Substitutions in a nanobody directed at an archaeal Ssb-like protein

The target is an Ssb-like OB fold domain-containing single-stranded DNA binding protein from a Thorarchaeota archaeon.

Target sequence: MISETRKVDIAELEPKMGDINVSFKVLEKGEINEVTSRSDGSTHRVTDAVVGDSTGTVVIPLWDDSIENLEIGTTYELTNAHTGLFRGNLRLKFGRESELKNVDEEIEEVDFDNDMSQASHDRRRSNRW

Starting nanobody, numbered sequentially along the chain: QVQLQESGGGLEQAGDSLRLSCAASGLTSSSNTAGWFRQAPGKEREFVAYISSSGKITYYTNSVKGRFTISRDNAKNTVYLQMNSLKPEDTAVYYCARARGLVSLTSISSYDYWGQGTQVTVSS

Here is the predicted structure of the unmutated complex.
């Protein structure tokens, strides 16, 4: 049986999602930081990027060549992605099977006022006994 | 040491135009989101406009769409705000801002460096 991934709007993103496809326009890329792997000494580059569609915006970390491969103002589809949290804030993330594809139909409208990464998902503030 | 300096503020009549400039010095990063914010008397500082580091993407708060234009000249490390069809409600101190890290493009908390502000006053 072949399991199909599902297409998800940015406003529908939640923590712990996997096997999703997301289309987005690249809105901005942040400062590039270098990280050295402790296990093998290799150097990696990372930046946070803000991406969006007509339903909202989300942060996605870009690694190494992805930093240059994604262009501000261009629309892409990211396949087989997942979500996670960084310090309680939602992130869209590349999965190991992810592919990044240019799409013919550009996203024209972005909802800059629905920032999916600004909401905290830290359960410490919502104690449950 | 990063410094942002606004210029071009002043007293205008409703319907007039004004152009603000913001020159930056001391920035070592090539990737700088830029924005304009404003603070009217007795109100909180609010988002006005954003421009991406490349200049390709802009966004405006609803009350200024079609009247204000943000632009940048990266060779001069300068960001501009062209304000047309001014209204008395545009009266505020206008601040330019630059970001190094990103959480939200329209949130004050996303911007790390700020100018001192320039007063724009629009009489009816």
């Amino acid at each position: 049986m072949i399991s199909e991934t599902r297409k998800v709007d940015i406003a529908e993103l939640e923590p712990k999602m996997g096997d999703i496809n997301v289309s987005f326009k690249v809105l901005e890329k942040g400062e590039i930081n270098e990280v050295t792997s402790r296990s093998d000494g290799s150097t990696h580059r990372v930046t946070d990027a803000v991406v969006g569609d007509s339903t909202g915006t989300v942060v996605i970390p870009l690694w190494d060549d992805s930093i240059e491969n994604l262009e501000i103002g261009t629309t892409y589809e990211l396949t087989n992605a997942h979500t996670g949290l960084f310090r309680g804030n939602l992130r869209l993330k590349f999965g190991r099977e992810s592919e990044l594809k240019n799409v013919d139909e550009e996203i024209e409208e972005v909802d800059f006022d629905n920032d999916m990464s600004q909401a905290s998902h830290d359960r410490r503030r919502s104690n449950r006994w | 040491q990063v410094q942002l300096q606004e210029s071009g503020g002043g007293l205008e009549q409703a319907g007039d135009s004004l152009r603000l400039s913001c020159a930056a010095s001391g920035l070592t990063s090539s990737s700088n989101t830029a924005g304009w914010f404003r603070q009217a008397p007795g109100k909180e500082r609010e988002f006005v406009a954003y421009i991406s580091s490349s200049g390709k993407i802009t966004y405006y708060t609803n009350s200024v769409k079609g009247r204000f234009t943000i632009s940048r000249d990266n060779a001069k490390n300068t960001v501009y705000l062209q304000m047309n069809s001014l209204k008395p409600e545009d009266t505020a101190v206008y601040y330019c801002a630059r970001a190094r890290g990103l959480v939200s493009l329209t949130s004050i908390s996303s911007y790390d460096y700020w100018g001192q502000g320039t007063q724009v006053t629009v009489s009816s």

All structures and binding outcomes here are computational predictions, and none has been measured.

The first step makes S52I+R100I+L102K in the binder. S52 grazes the target, R100 forms a salt bridge and backbone hydrogen bond with target E31, and L102 lies against target E28, K29, G30 and V50. The set is predicted to impair binding severely. No reliable pose emerges; removing a charge pair while putting a charge on a packed leucine's site may be responsible.

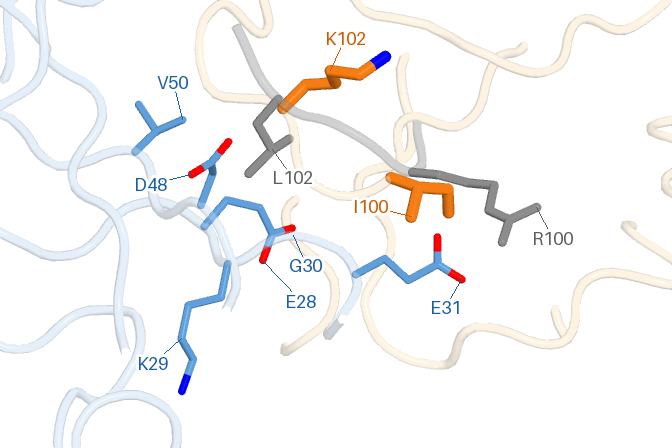
L102K and R100I overlaid on the earlier pose near target E28, E31 and V50, with old side chains gray, new ones orange and target residues blue. The close-ups each come from a single predicted structure, whose polar contacts are dashed; the description keeps to bonds found in a majority of the models.

Step 2 applies K56N+Y59G+S107P to the starting design. K56 touches target I72, Y59 rests on target F112 and hydrogen-bonds to D113, and S107 brushes target Q118. The modelled interface deteriorates. N56 loses contact and G59 scarcely reaches F112. The pose shifts, bringing P107 against Q118 and binder F47 and T61 to target F112 and D113, but these contacts apparently cannot replace those lost.

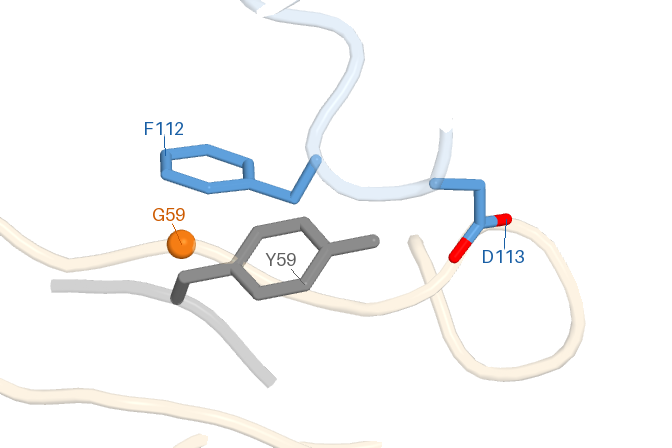
Y59G beside target F112 and D113.

Step 3 is S29N+Y50F+S54A. Binder S29 makes no lasting contact, Y50 meets target F112 and hydrogen-bonds to the target L27 backbone, and S54 lightly touches target I72. The combination is computed to be unfavorable. N29 and A54 stay clear of the target. F50 keeps the F112 contact but has no hydroxyl to offer L27, a plausible cause of the decline.

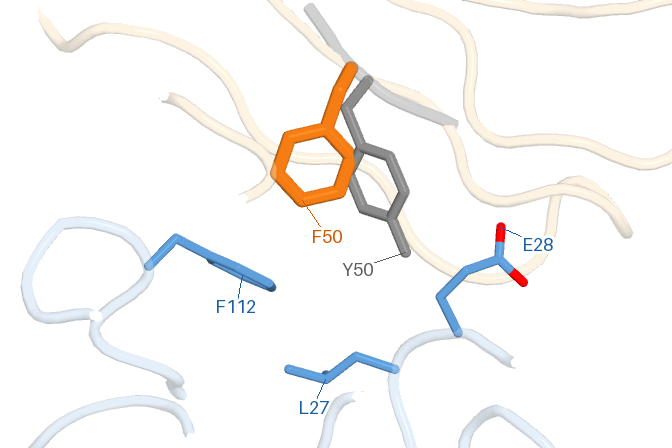
Y50F with target L27, E28 and F112.

Step 4, Y50N+I57L+Y59W, changes both CDR2 tyrosines that meet target F112, along with I57, which lies against target L27 and G73. It is predicted to destabilize the complex greatly, and no dependable pose is found. Asparagine may be too short to do the work of Y50, while tryptophan is bulkier than Y59 and lacks its hydroxyl.

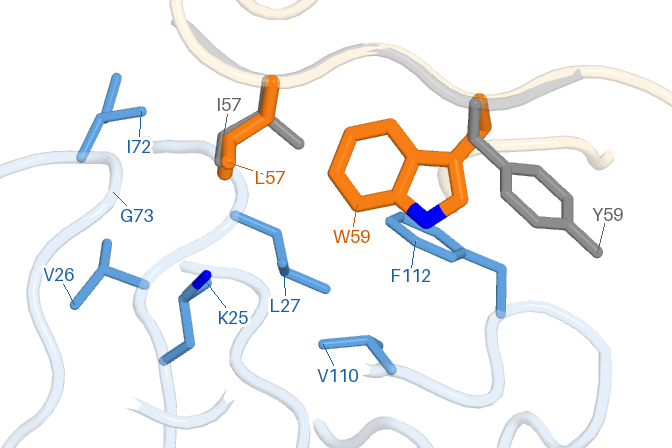
I57L and Y59W overlaid on the earlier pose near target L27, G73 and F112.

In step 5, Y59Q+L102E+T106S alters the tyrosine at target F112 and D113, the leucine at target E28 and V50, and a threonine that skims F112 and D113. The result is computed to be strongly unfavorable. The binder cannot be placed with confidence. A glutamate at 102 would face acidic E28 and nonpolar V50, a likely mismatch, and the ring at 59 is also gone.

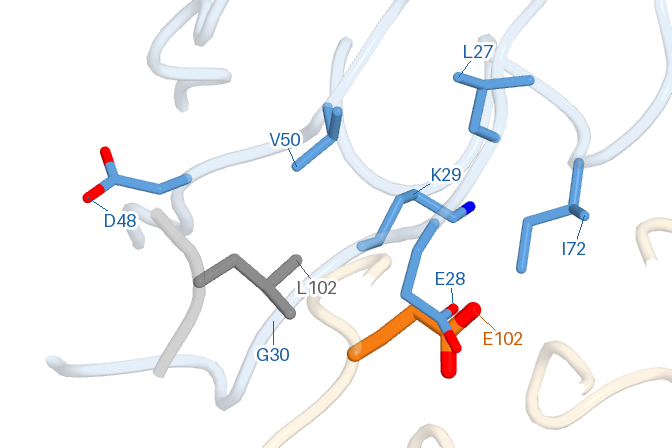
L102E overlaid on the earlier pose near target E28, D48 and V50.

Step 6 introduces R100P+L102G+L105F in CDR3. R100 pairs with target E31, both leucines touch target E28 and V50, and L105 also reaches target L27 and F112. Binding is predicted to be heavily impaired, with no credible pose. Proline cannot donate a backbone hydrogen bond, glycine removes a packing side chain, and phenylalanine may crowd its site; any could contribute.

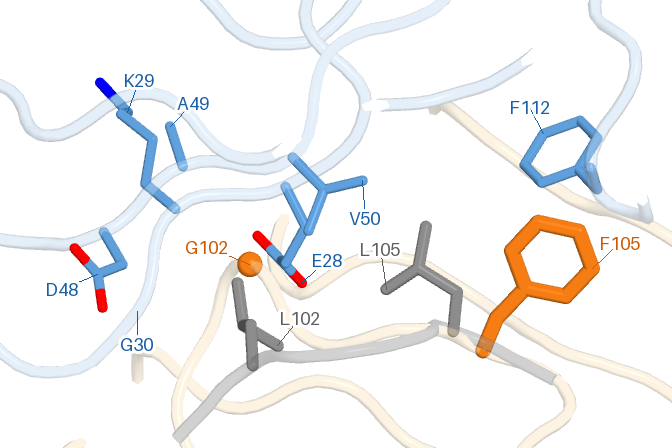
L105F and L102G overlaid on the earlier pose near target E28, V50 and F112.

Step 7 combines I57L+Y59T+V103I. I57 contacts target L27 and G73, Y59 contacts target F112 and D113, and V103 sits at the fringe of target V59, D115 and Q118. The set is predicted to destabilize the complex severely. No trustworthy pose results. Two of the substitutions are conservative, so suspicion falls on the lost tyrosine, although it is not tested alone.

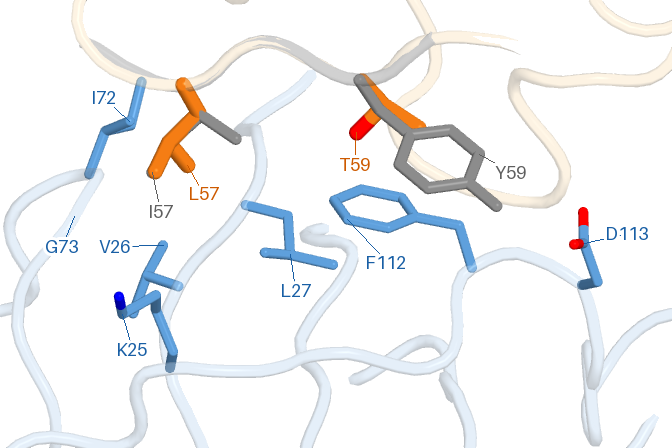
I57L and Y59T overlaid on the earlier pose near target L27, F112 and D113.

Step 8 makes V103R+S104G, at CDR3 residues that only graze target D115 and Q118 and, for V103, target V59. The modelled interface deteriorates sharply. R103 gains a salt bridge to D115, contact with V59 and a hydrogen bond to the target S117 backbone, while G104 hardly touches D115. Elsewhere, binder Y50 loses its bond to target L27 and T33 its packing against target E28, which may outweigh the gains.

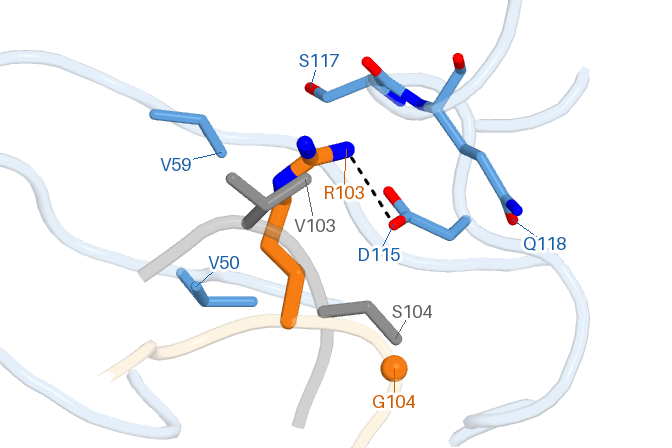
V103R and S104G with target V59, D115 and S117.

Step 9, S29G+I57L+Y59T, changes the noncontacting binder S29, the isoleucine at target L27 and G73, and the tyrosine at target F112 and D113. It is computed to be highly unfavorable. G29 stays out of contact, and L57 spreads to target K25 and I72. T59 still touches F112 but forms no bond to D113, suggesting that the reach of tyrosine matters.

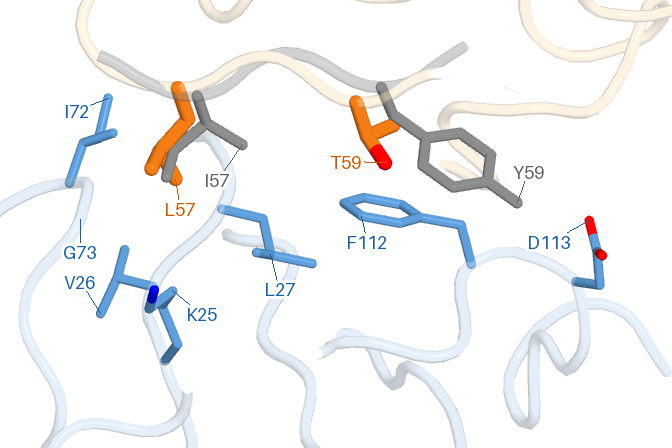
I57L and Y59T with target K25, L27, I72, F112 and D113.

Step 10 applies S54N+I57V+S107L, still to the starting design. S54 and S107 brush target I72 and Q118, respectively, and I57 meets target L27 and G73. The set is predicted to improve binding and becomes the best design so far. N54 lies against I72 and hydrogen-bonds to its backbone, V57 keeps the L27 contact, and L107 remains peripheral. The longer reach of the asparagine amide is a likely contributor.

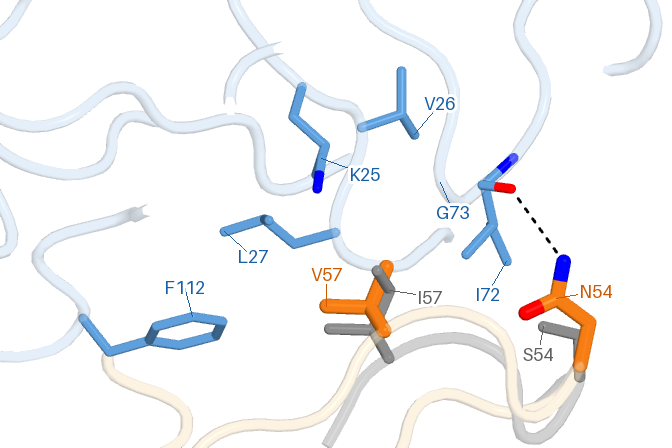
I57V and S54N with target L27, I72 and G73.

Step 11 adds T33A+N54D+L105T to that design. T33 hydrogen-bonds to target E28, N54 bonds to the target I72 backbone, and L105 rests on target V50 and F112. These substitutions are predicted to destabilize the complex. A33 and D54 lose those hydrogen bonds, T105 only skims F112, and binder Y50 releases target L27. Aspartate cannot normally donate to a backbone carbonyl, and threonine is probably too small and polar to replace the leucine.

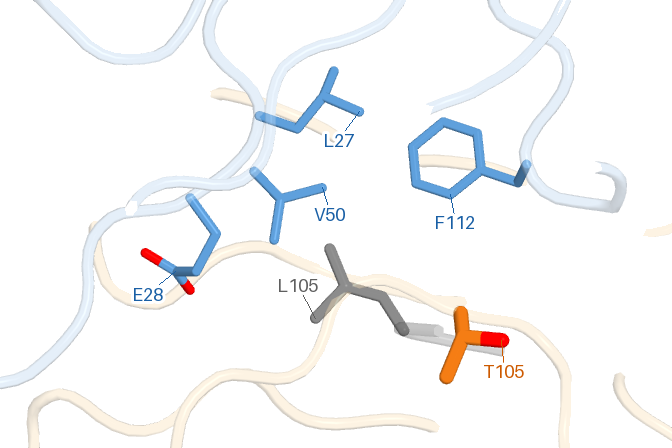
L105T with target L27, V50 and F112.

Step 12 makes N32Y+S104G. N32 has no persistent target contact, while S104 now hydrogen-bonds to target D115. The modelled interface improves, and both substitutions are carried forward. Y32 stays off the target, but the G104 backbone bonds to target D115 and Q118, and binder L102 and V103 gain contact with target A49 and Q118, respectively. Glycine may let the loop settle closer, though it brought no such bonds alongside R103 in step 8.

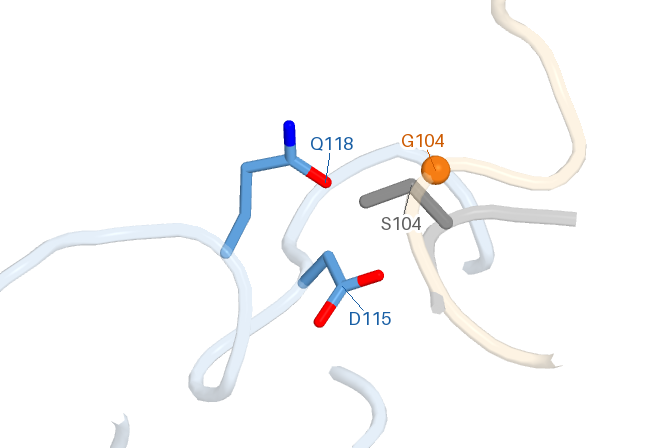
S104G beside target D115 and Q118.

In step 13, T33A+A34M+V103R replaces the threonine bonded to target E28, a noncontacting alanine, and the valine now lying against target S117 and Q118. Predicted binding is essentially unchanged, and the step 12 design is kept. R103 hydrogen-bonds to target N89 and the S117 backbone, while M34 makes no contact. The gains may be offset by the lost bonds from binder positions 33 and 50 to target E28 and L27.

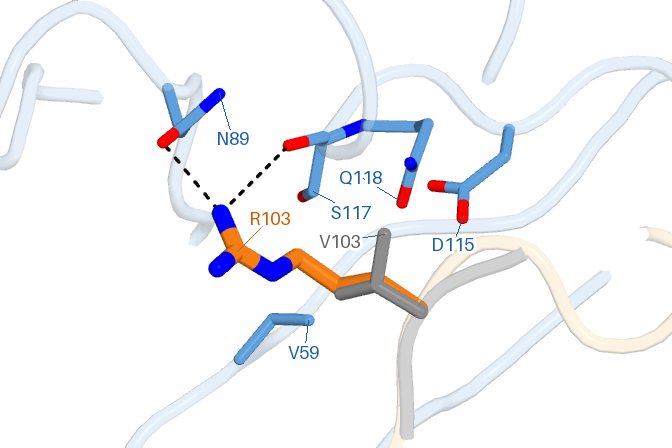
V103R with target V59, N89 and S117.

Step 14, S29F+V103R, pairs a change at noncontacting binder S29 with replacement of the valine at target S117 and Q118. It is predicted to impair binding markedly. F29 stays clear, and R103 touches target V59 and forms a salt bridge with D115. Binder G104 loses its bond to D115, and Y50 its bond to target L27. As in step 8, an arginine directed at D115 may pull the binder out of register.

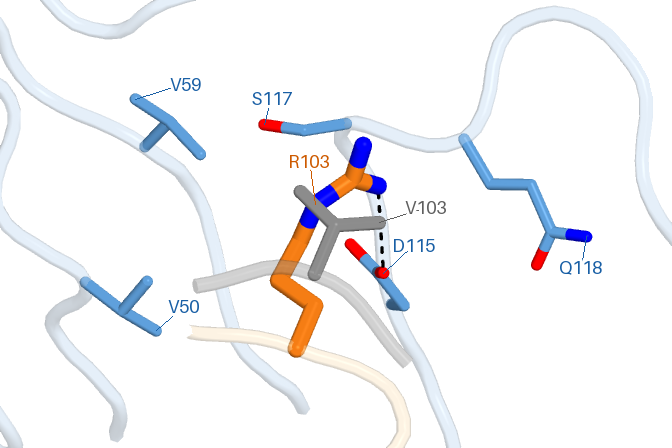
V103R with target V59, D115 and S117.

Step 15 introduces T106Y+L107T. T106 hydrogen-bonds to target D113, and L107 lightly touches target Q118. The modelled interface deteriorates substantially. Y106 rests on target F112 without the D113 bond, T107 loses contact, and binder V103 and G104 give up contacts with target Q118 and D115. The large ring probably displaces this stretch of CDR3.

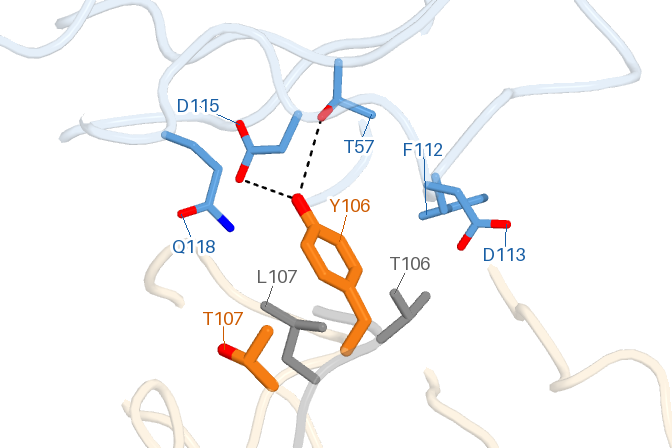
T106Y and L107T with target F112, D113, D115 and Q118.

Step 16 applies T33A+A99L+V103R to the step 12 design. T33 bonds to target E28, A99 makes no lasting contact, and V103 meets target S117 and Q118. The set is predicted to stabilize the complex and is retained. A33 and L99 both lie against E28, and R103 hydrogen-bonds to target N89. Binder L105 gains target L27 and V50, while L102 leaves target K29 and G30. This set differs from step 13 only in having A99L instead of A34M, so the leucine may fill room left by the smaller A33.

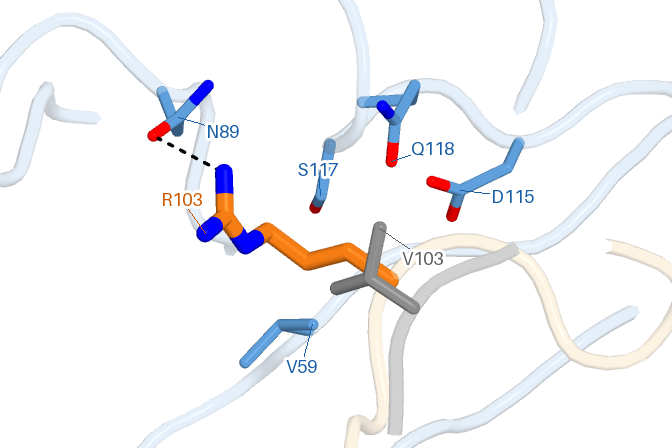
V103R with target N89, D115 and S117.

The best design overall carries N32Y+T33A+S54N+I57V+A99L+V103R+S104G+S107L. Its interface is modelled with confidence, and it is predicted to bind far better than the starting nanobody.

Final sequence: QVQLQESGGGLEQAGDSLRLSCAASGLTSSSYAAGWFRQAPGKEREFVAYISSNGKVTYYTNSVKGRFTISRDNAKNTVYLQMNSLKPEDTAVYYCARLRGLRGLTLISSYDYWGQGTQVTVSS

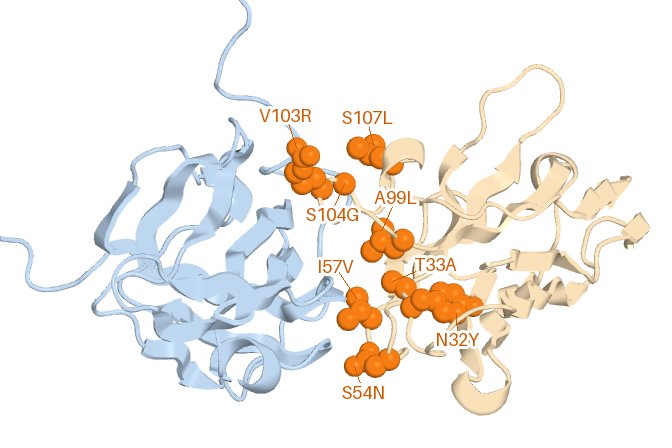
The whole final complex, with the target pale blue, the binder pale orange and side chains that differ from the start as orange spheres.

The predictions favor a binder that covers target L27, V50 and F112 with nonpolar side chains and hydrogen-bonds around them, although every step changes several residues and individual roles remain inferred. In CDR2, they favor tyrosines at 50 and 59, whose rings meet target F112 while their hydroxyls can reach the L27 backbone and D113. S53 bonds to target E28, an amide at 54 suits the target I72 backbone, and valine at 57 suffices against L27. In CDR3, leucines at 102 and 105 supply the core packing, glycine at 104 offers its backbone to target D115, and threonine at 106 bonds to target D113. Leucine at 99 with alanine at 33 suits target E28. Arginine at 103 is tolerated or favorable only in designs with A33, where it reaches target N89.

The predictions disfavor sets that replace either tyrosine, put leucine at 57, put a charge or glycine at 102, exchange the leucine at 105, or place a bulky ring at 106. They also give no reason to pursue a salt bridge from position 103 to target D115, since both designs that form it lose the bond between binder Y50 and target L27 and are computed to be strongly unfavorable.